Interviewer: Which surface does this minibinder cover on its target, the putative 60S ribosomal protein L31 from Oxymonadida?

The target sequence is: MVKGTAQPKKKIQRRDKGPKAIELTIHLHKALHDTQFKKRANRAIKTIRGRAKKLLRTRDVRIDPQVNGYVWKNGIRNVPNRIRVRFERKINDKEDAKDKYFVEVKFLDVKSFHNLKSKRAEVSSK

The 66-residue starting binder is: QSRRELFREFMAAAQGMSLEEQVQLARNVVDSLKAAGKEGSDAYEFFKPYYENLLEEYEEMMRAQQ

Designer: It covers a mostly helical face. The target's Pro65, Gly69 and Trp72 offer nonpolar surface, beside polar Asn42 and Asn68 and positively charged Lys46, Arg49 and Lys53. The binder meets it with Phe7 and Met11 from helix 1, Gln22 from helix 2, and Phe46, Tyr50, Asn53, Glu56 and Glu60 from helix 3. Every structure and effect described here is computed rather than measured.

Interviewer: Call the best design so far the parent. How does the mutant Ala14Lys + Asn53Gln compare with it?

Designer: It is strongly disfavored by the calculation. In the parent, Ala14 grazes the target's Pro65, and Asn53 rests against its Asn42 and Trp72. The mutant cannot be placed reliably, so neither change can be singled out.

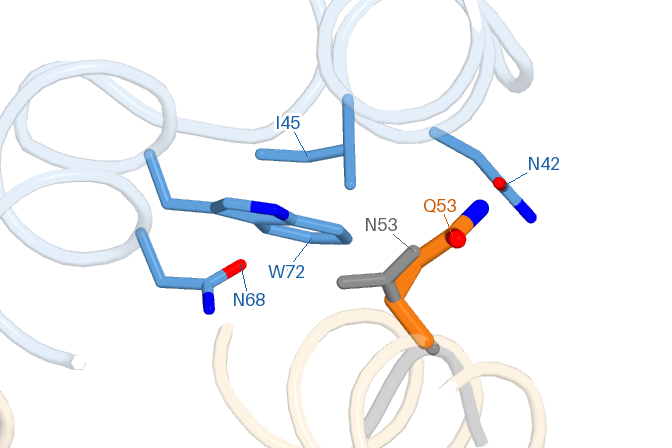
Asn53Gln is laid onto the parent's pose, with the old side chain gray, the new one orange, and target Asn42, Ile45, Asn68 and Trp72 blue. Here and below, any dashes link polar atoms that lie close in one sampled model; the description keeps to bonds found in a majority of the models.

Interviewer: What about Asn53Met + Glu57Gln, both in helix 3?

Designer: That gives a large predicted gain and becomes the parent. Met53 keeps the contacts with target Asn42 and Trp72 and adds Ile45. Gln57 settles against target Arg49, which Glu57 only brushed. A long, flexible, nonpolar side chain plausibly suits the surface between Ile45 and Trp72, though the gain belongs to the pair.

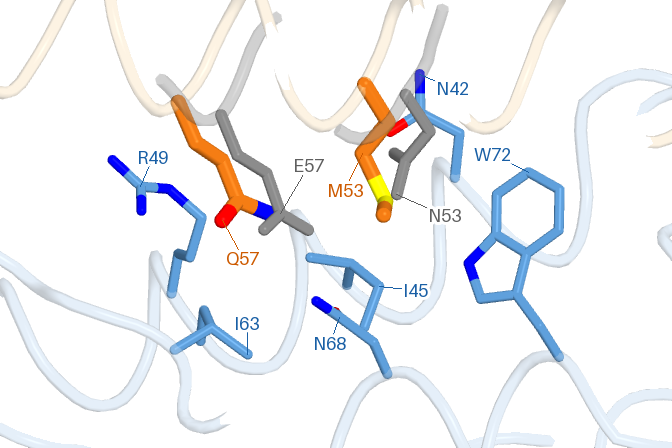
Asn53Met + Glu57Gln is shown with target Asn42, Ile45, Arg49 and Trp72.

Interviewer: And Phe46Tyr + Ala64Tyr, far apart on that helix?

Designer: The predicted loss is large. Phe46 lies against target Trp72 and Gly75; tyrosine keeps Gly75 but hydrogen-bonds to the Trp72 backbone instead. Tyr64 meets target Arg59, giving up alanine's contact with Asp60 and its backbone hydrogen bond to Lys98. The binder's Pro49 also leaves target Ile76. Either change could be responsible.

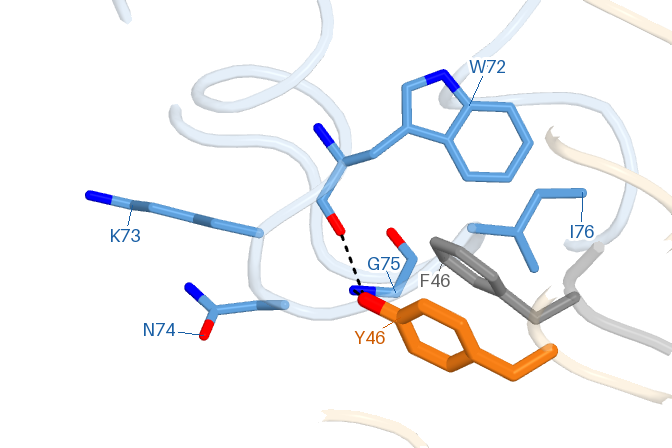
Phe46Tyr appears beside target Trp72, Gly75 and Ile76.

Interviewer: What does Pro49Leu do?

Designer: It is favored by the calculation and carried forward. Proline touches target Ile76, while leucine reaches both Ile76 and Trp72, and the binder's Arg3 gains a hydrogen bond to the backbone of target Lys73. Leucine probably covers this nonpolar patch better. It also has the backbone amide hydrogen that proline lacks, which may steady helix 3.

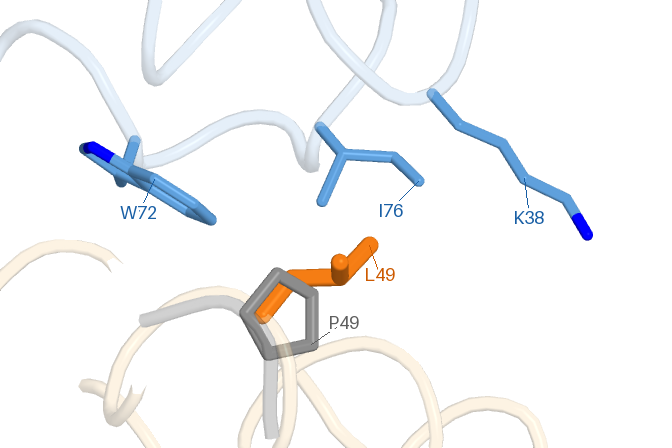
Pro49Leu is drawn with target Lys38, Trp72 and Ile76.

Interviewer: How does Glu45Val + Tyr50Ile fare?

Designer: It brings a predicted loss. Glu45 forms a salt bridge with target Lys38 and touches Ile76, whereas valine holds no lasting contact. Ile50 keeps target Trp72 but loses tyrosine's contact with Asn68. The binder's Phe46 and Leu49 also come away from Trp72, and new contacts from its Met53 and Leu54 apparently do not compensate.

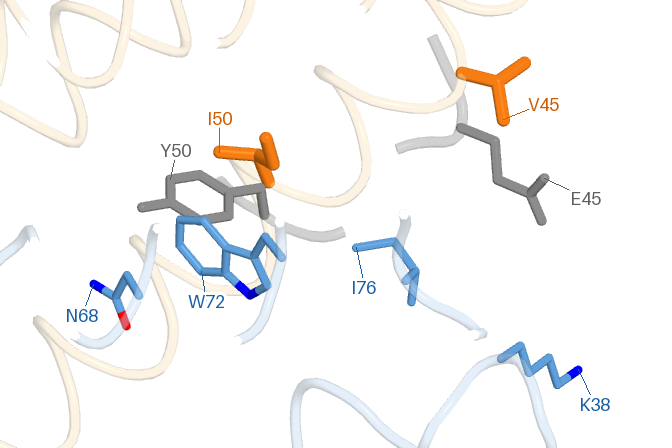
Glu45Val + Tyr50Ile is shown near target Lys38, Asn68, Trp72 and Ile76.

Interviewer: What happens with Met53Thr + Gln57Thr?

Designer: The calculation disfavors it heavily. The parent's side chains reach target Asn42, Ile45, Trp72 and Arg49, but no dependable arrangement emerges for the mutant. Threonine is short and branches next to the backbone, so it may cost both reach and helix stability.

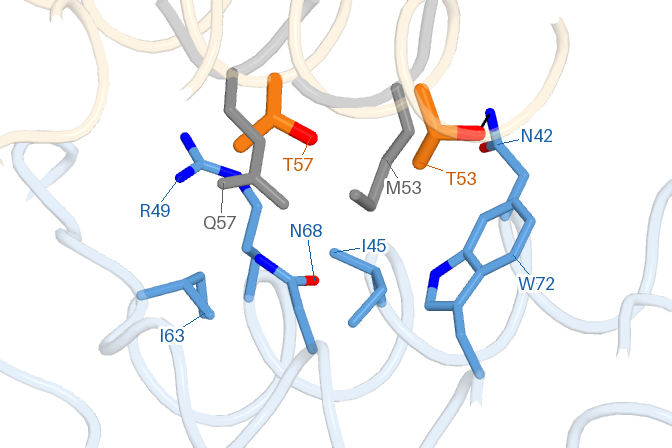
Met53Thr + Gln57Thr appears with target Asn42, Ile45, Arg49 and Trp72.

Interviewer: In helix 1, what about Arg3Tyr + Phe7Ala?

Designer: A large loss is predicted. Tyr3 only skims target Gly75, without arginine's hydrogen bond to the Lys73 backbone. Phe7 spans target Gly69, Trp72 and Lys73, while alanine holds none of them, and the binder's Met11 slips off target Pro65. Removing the ring probably leaves a gap, although its effect is not isolated.

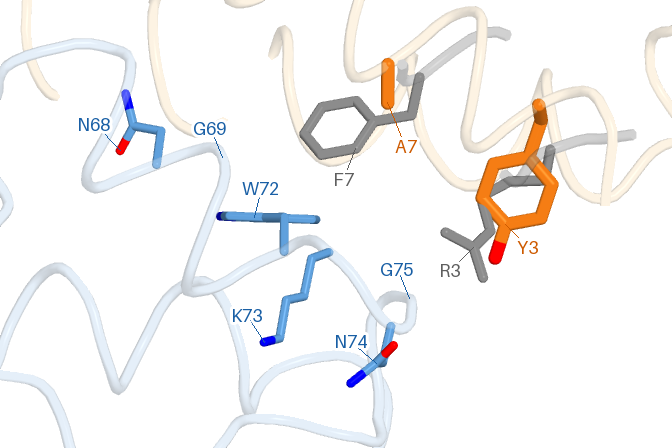
Arg3Tyr + Phe7Ala is drawn beside target Gly69, Trp72, Lys73 and Gly75.

Interviewer: And Met53Tyr + Gln57Glu?

Designer: This pair is strongly disfavored. Tyr53 keeps target Ile45 and Trp72 and trades Asn42 for a hydrogen bond to Asn68, while Glu57 turns the Arg49 contact into a salt bridge. However, the binder's Leu49, Tyr50 and Glu60 lose target Trp72, Asn68 and Arg49, respectively. The new side chains seem to take partners from their neighbors.

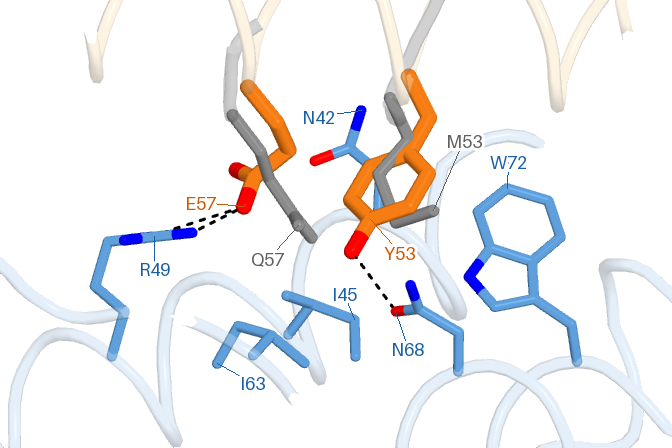
Met53Tyr + Gln57Glu is shown among target Ile45, Arg49, Asn68 and Trp72.

Interviewer: What does Glu20Lys, in helix 2, do?

Designer: The prediction is essentially unchanged, and the parent stays. Neither side chain has a persistent contact with the target, which probably explains why reversing the charge matters so little.

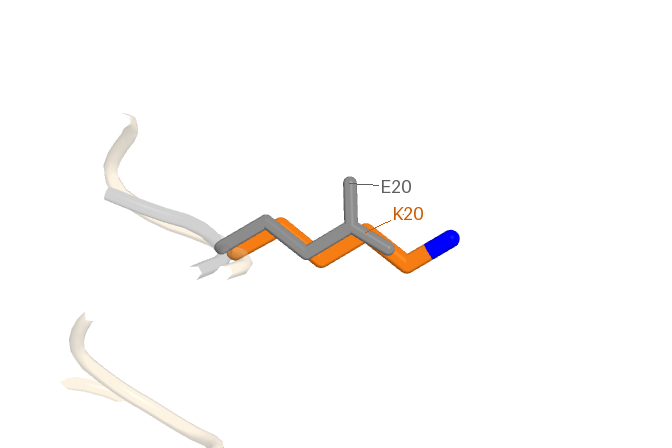
Glu20Lys is shown with no target residue near enough to draw.

Interviewer: How about Phe46Gln + Ala64Trp?

Designer: It comes out as a large predicted loss. Gln46 keeps target Gly75 and Ile76 and hydrogen-bonds to the Ile76 backbone, but loses Trp72. Ala64 touches only target Arg59 in this parent; tryptophan adds a hydrogen bond to that backbone and reaches Asp60 and Lys98. Among other shifts, the binder's Leu49 leaves target Trp72. Added contacts at the helix's end apparently cannot offset those lost around Trp72.

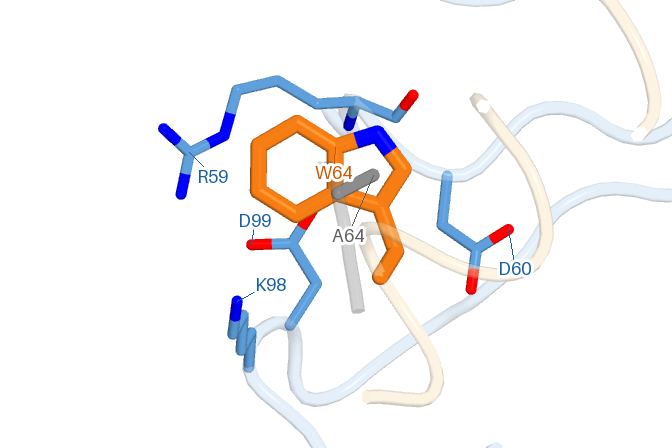
Ala64Trp appears with target Arg59, Asp60, Lys98 and Asp99.

Interviewer: What about Met53Val alone?

Designer: The calculation is strongly against it. Valine still meets target Asn42 and Trp72 but no longer Ile45. The binder's Gln57 moves from target Arg49 to Asn68, and its Arg3 loses the bond to target Lys73. This single change shows that position 53 matters, plausibly through methionine's reach and flexibility.

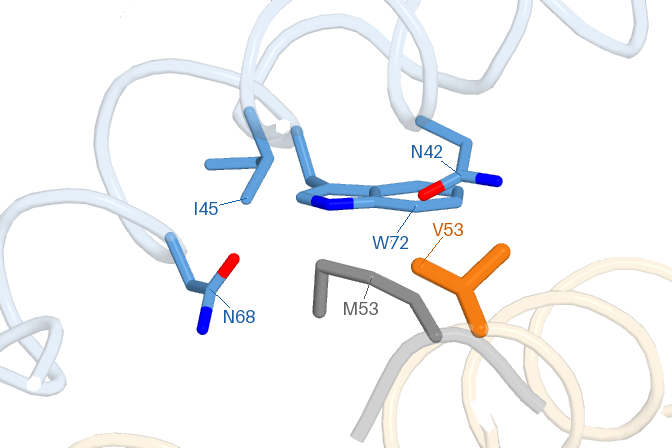
Met53Val is drawn with target Asn42, Ile45, Asn68 and Trp72.

Interviewer: And Phe7Met + Phe46Leu, in helices 1 and 3?

Designer: That is a large predicted loss. Both parent rings touch target Trp72, and between them they cover Gly69, Lys73, Gly75 and Ile76. The mutant's position on the target is uncertain. Since both replacements are nonpolar, ring shape may matter at one or both sites.

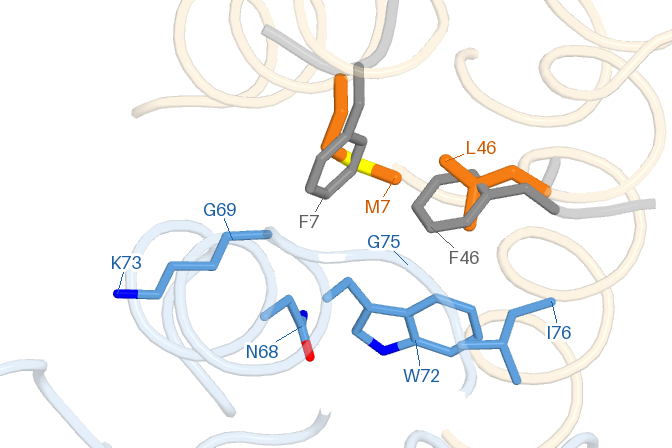
Phe7Met + Phe46Leu is shown by target Gly69, Trp72, Lys73, Gly75 and Ile76.

Interviewer: How does Leu49Thr + Tyr50Trp compare?

Designer: It is disfavored by a wide margin. Position 49 still touches target Trp72 and Ile76, and position 50 still touches Asn68 and Trp72, so the local contacts do not explain it. Elsewhere, the binder's Arg3 and Gln65 lose hydrogen bonds to target Lys73 and Lys94, perhaps reflecting a shifted fit.

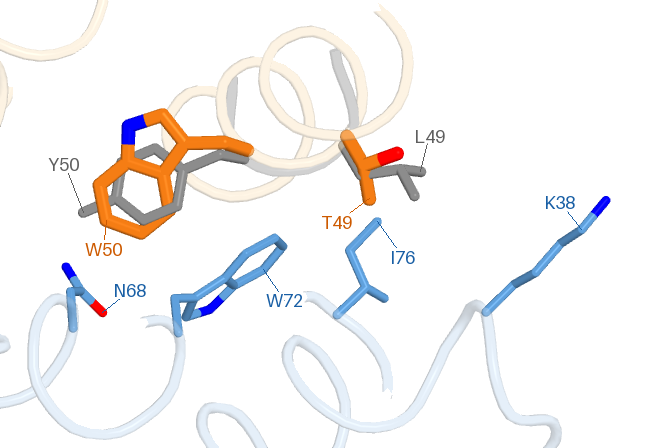
Leu49Thr + Tyr50Trp appears beside target Lys38, Asn68, Trp72 and Ile76.

Interviewer: What comes of Leu49Lys + Glu60Gln?

Designer: The calculation gives a large loss. The parent's Leu49 covers target Trp72 and Ile76, and its Glu60 forms salt bridges with target Arg49 and Lys53. The mutant has no trustworthy placement. A charge on the nonpolar patch could hurt, as could removing an acid from the basic one.

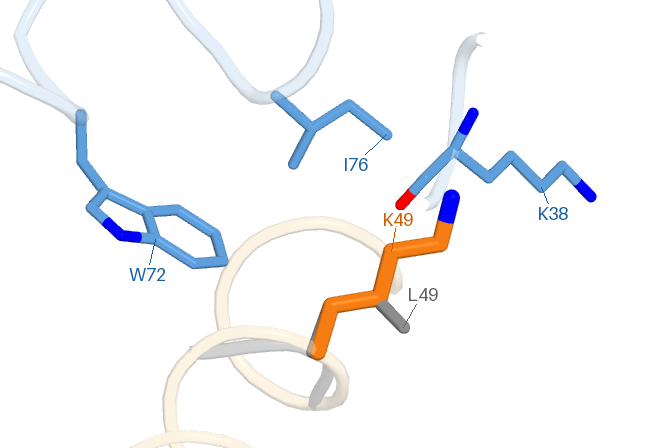
Leu49Lys is laid onto the parent's pose near target Lys38, Trp72 and Ile76.

Interviewer: And Phe46Trp + Glu56Gln?

Designer: It is sharply disfavored. Phe46 sits against target Trp72, Gly75 and Ile76, while Glu56 hydrogen-bonds to target Asn42 and pairs with the charge of Lys46. The mutant complex is too uncertain to read, so an oversized ring and a missing salt bridge are only possibilities.

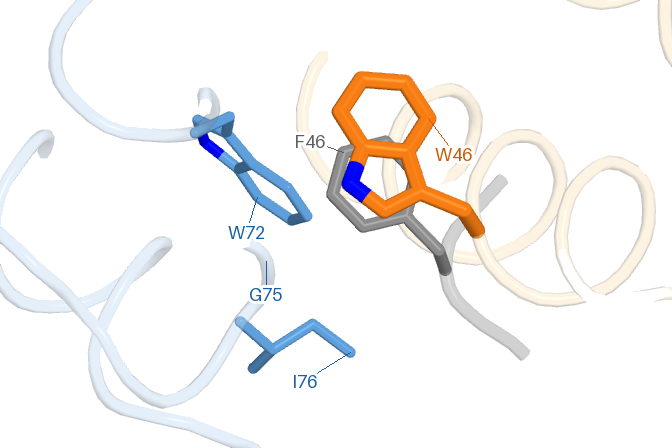
Phe46Trp is drawn with target Trp72, Gly75 and Ile76.

Interviewer: What about Met11Gln + Gln22Asp, in helices 1 and 2?

Designer: A loss is predicted. Met11 lies over target Pro65 and Gly69; glutamine keeps Gly69 and hydrogen-bonds to the Pro65 backbone. Position 22 only grazes Pro65 either way. Nonpolar cover may be worth more there than a hydrogen bond, though the aspartate could also contribute.

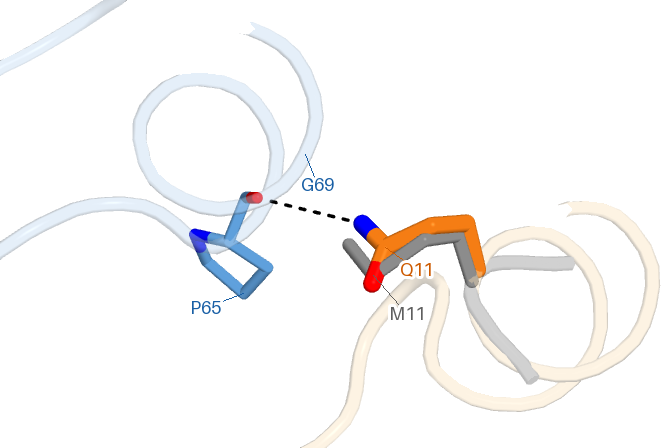
Met11Gln is shown next to target Pro65 and Gly69.

Interviewer: How does Glu60Asp fare?

Designer: It is about level in the calculation and is not kept. The shorter acid retains the salt bridge to target Arg49 and loses the one to Lys53, suggesting that the latter is dispensable.

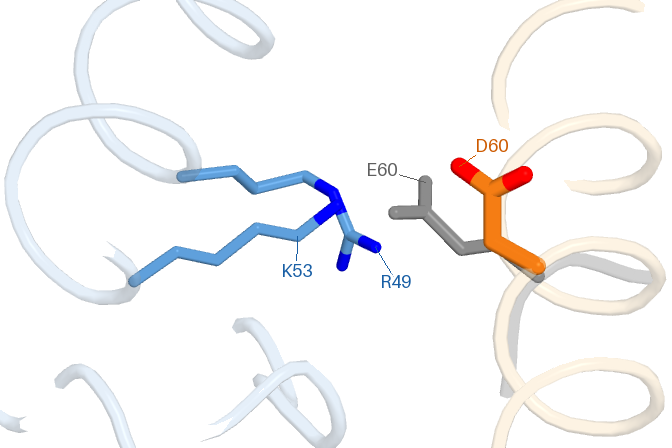
Glu60Asp appears with target Arg49 and Lys53.

Interviewer: And Phe46Ile by itself?

Designer: The result is a large predicted loss. Isoleucine holds target Trp72 but loses Gly75 and Ile76. The binder's Arg3 and Phe7 both release target Lys73, although its Tyr50 gains a hydrogen bond to target Asn68. Phenylalanine's flat, moderately sized ring seems suited to bridging Trp72 and the adjoining loop.

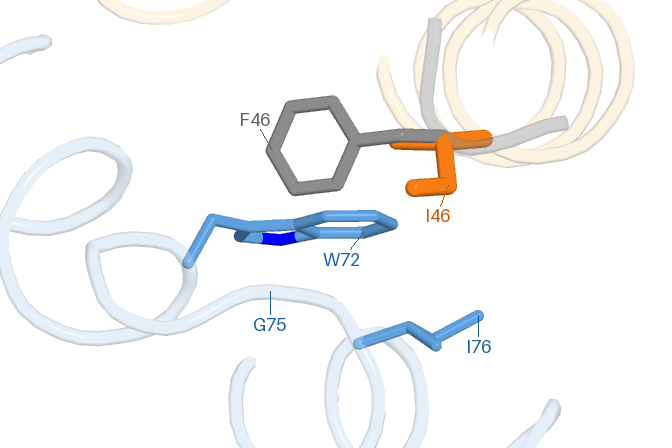
Phe46Ile is drawn beside target Trp72, Gly75 and Ile76.

Interviewer: What does Ala13Lys + Met61Tyr do, in helices 1 and 3?

Designer: The calculation favors it, and it becomes the parent. Position 13 has no steady partner before or after. Met61 merely brushes target Asp60, whereas Tyr61 lies against Arg62, and aromatic rings often pair well with arginine. That may explain the gain, but the changes are not separated. The binder's Ala64 leaves target Arg59, and its Gln57 trades target Arg49 for a hydrogen bond to Asn68, a switch also seen in disfavored mutants.

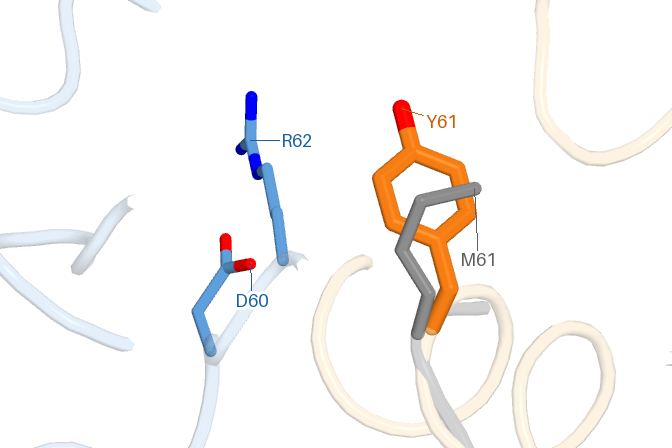
Met61Tyr is shown with target Asp60 and Arg62.

Interviewer: Which design is best overall?

Designer: The one carrying Ala13Lys + Pro49Leu + Asn53Met + Glu57Gln + Met61Tyr. It shows a large predicted gain over the start, and its interface is modelled with confidence.

Its sequence is: QSRRELFREFMAKAQGMSLEEQVQLARNVVDSLKAAGKEGSDAYEFFKLYYEMLLEQYEEYMRAQQ

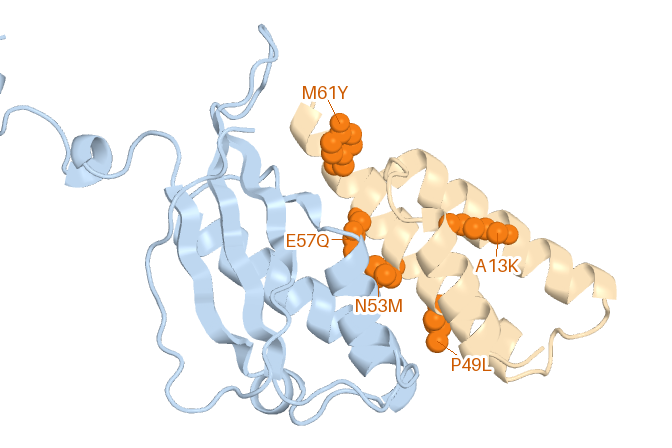
The whole final complex shows the target in pale blue and the binder in pale orange, with side chains that differ from the start as orange spheres.

Interviewer: So what does this target want from a binder?

Designer: The predictions favor nonpolar and aromatic side chains around the target's Trp72, supplied by the binder's Phe7, Phe46, Leu49, Tyr50 and Met53. Single changes give the clearest evidence: phenylalanine over isoleucine at 46, leucine over proline at 49, and methionine over valine at 53. Support for Phe7 and Tyr50, and for Met11 over target Pro65, comes from paired changes.

Around that core, the favored design sets acids against the target's bases: binder Glu45 with Lys38, Glu56 with Lys46, and Glu60 with Arg49 and Lys53, though aspartate serves about as well at 60. Its Gln57 hydrogen-bonds to target Asn68, and its Tyr61 rests against target Arg62.

The predictions argue against short branched side chains in the core, and mutants that put a charge or a larger ring there are also disfavored, though always alongside another change. They also discourage adding a hydrogen bond or salt bridge at the cost of the close fit around the target's Trp72.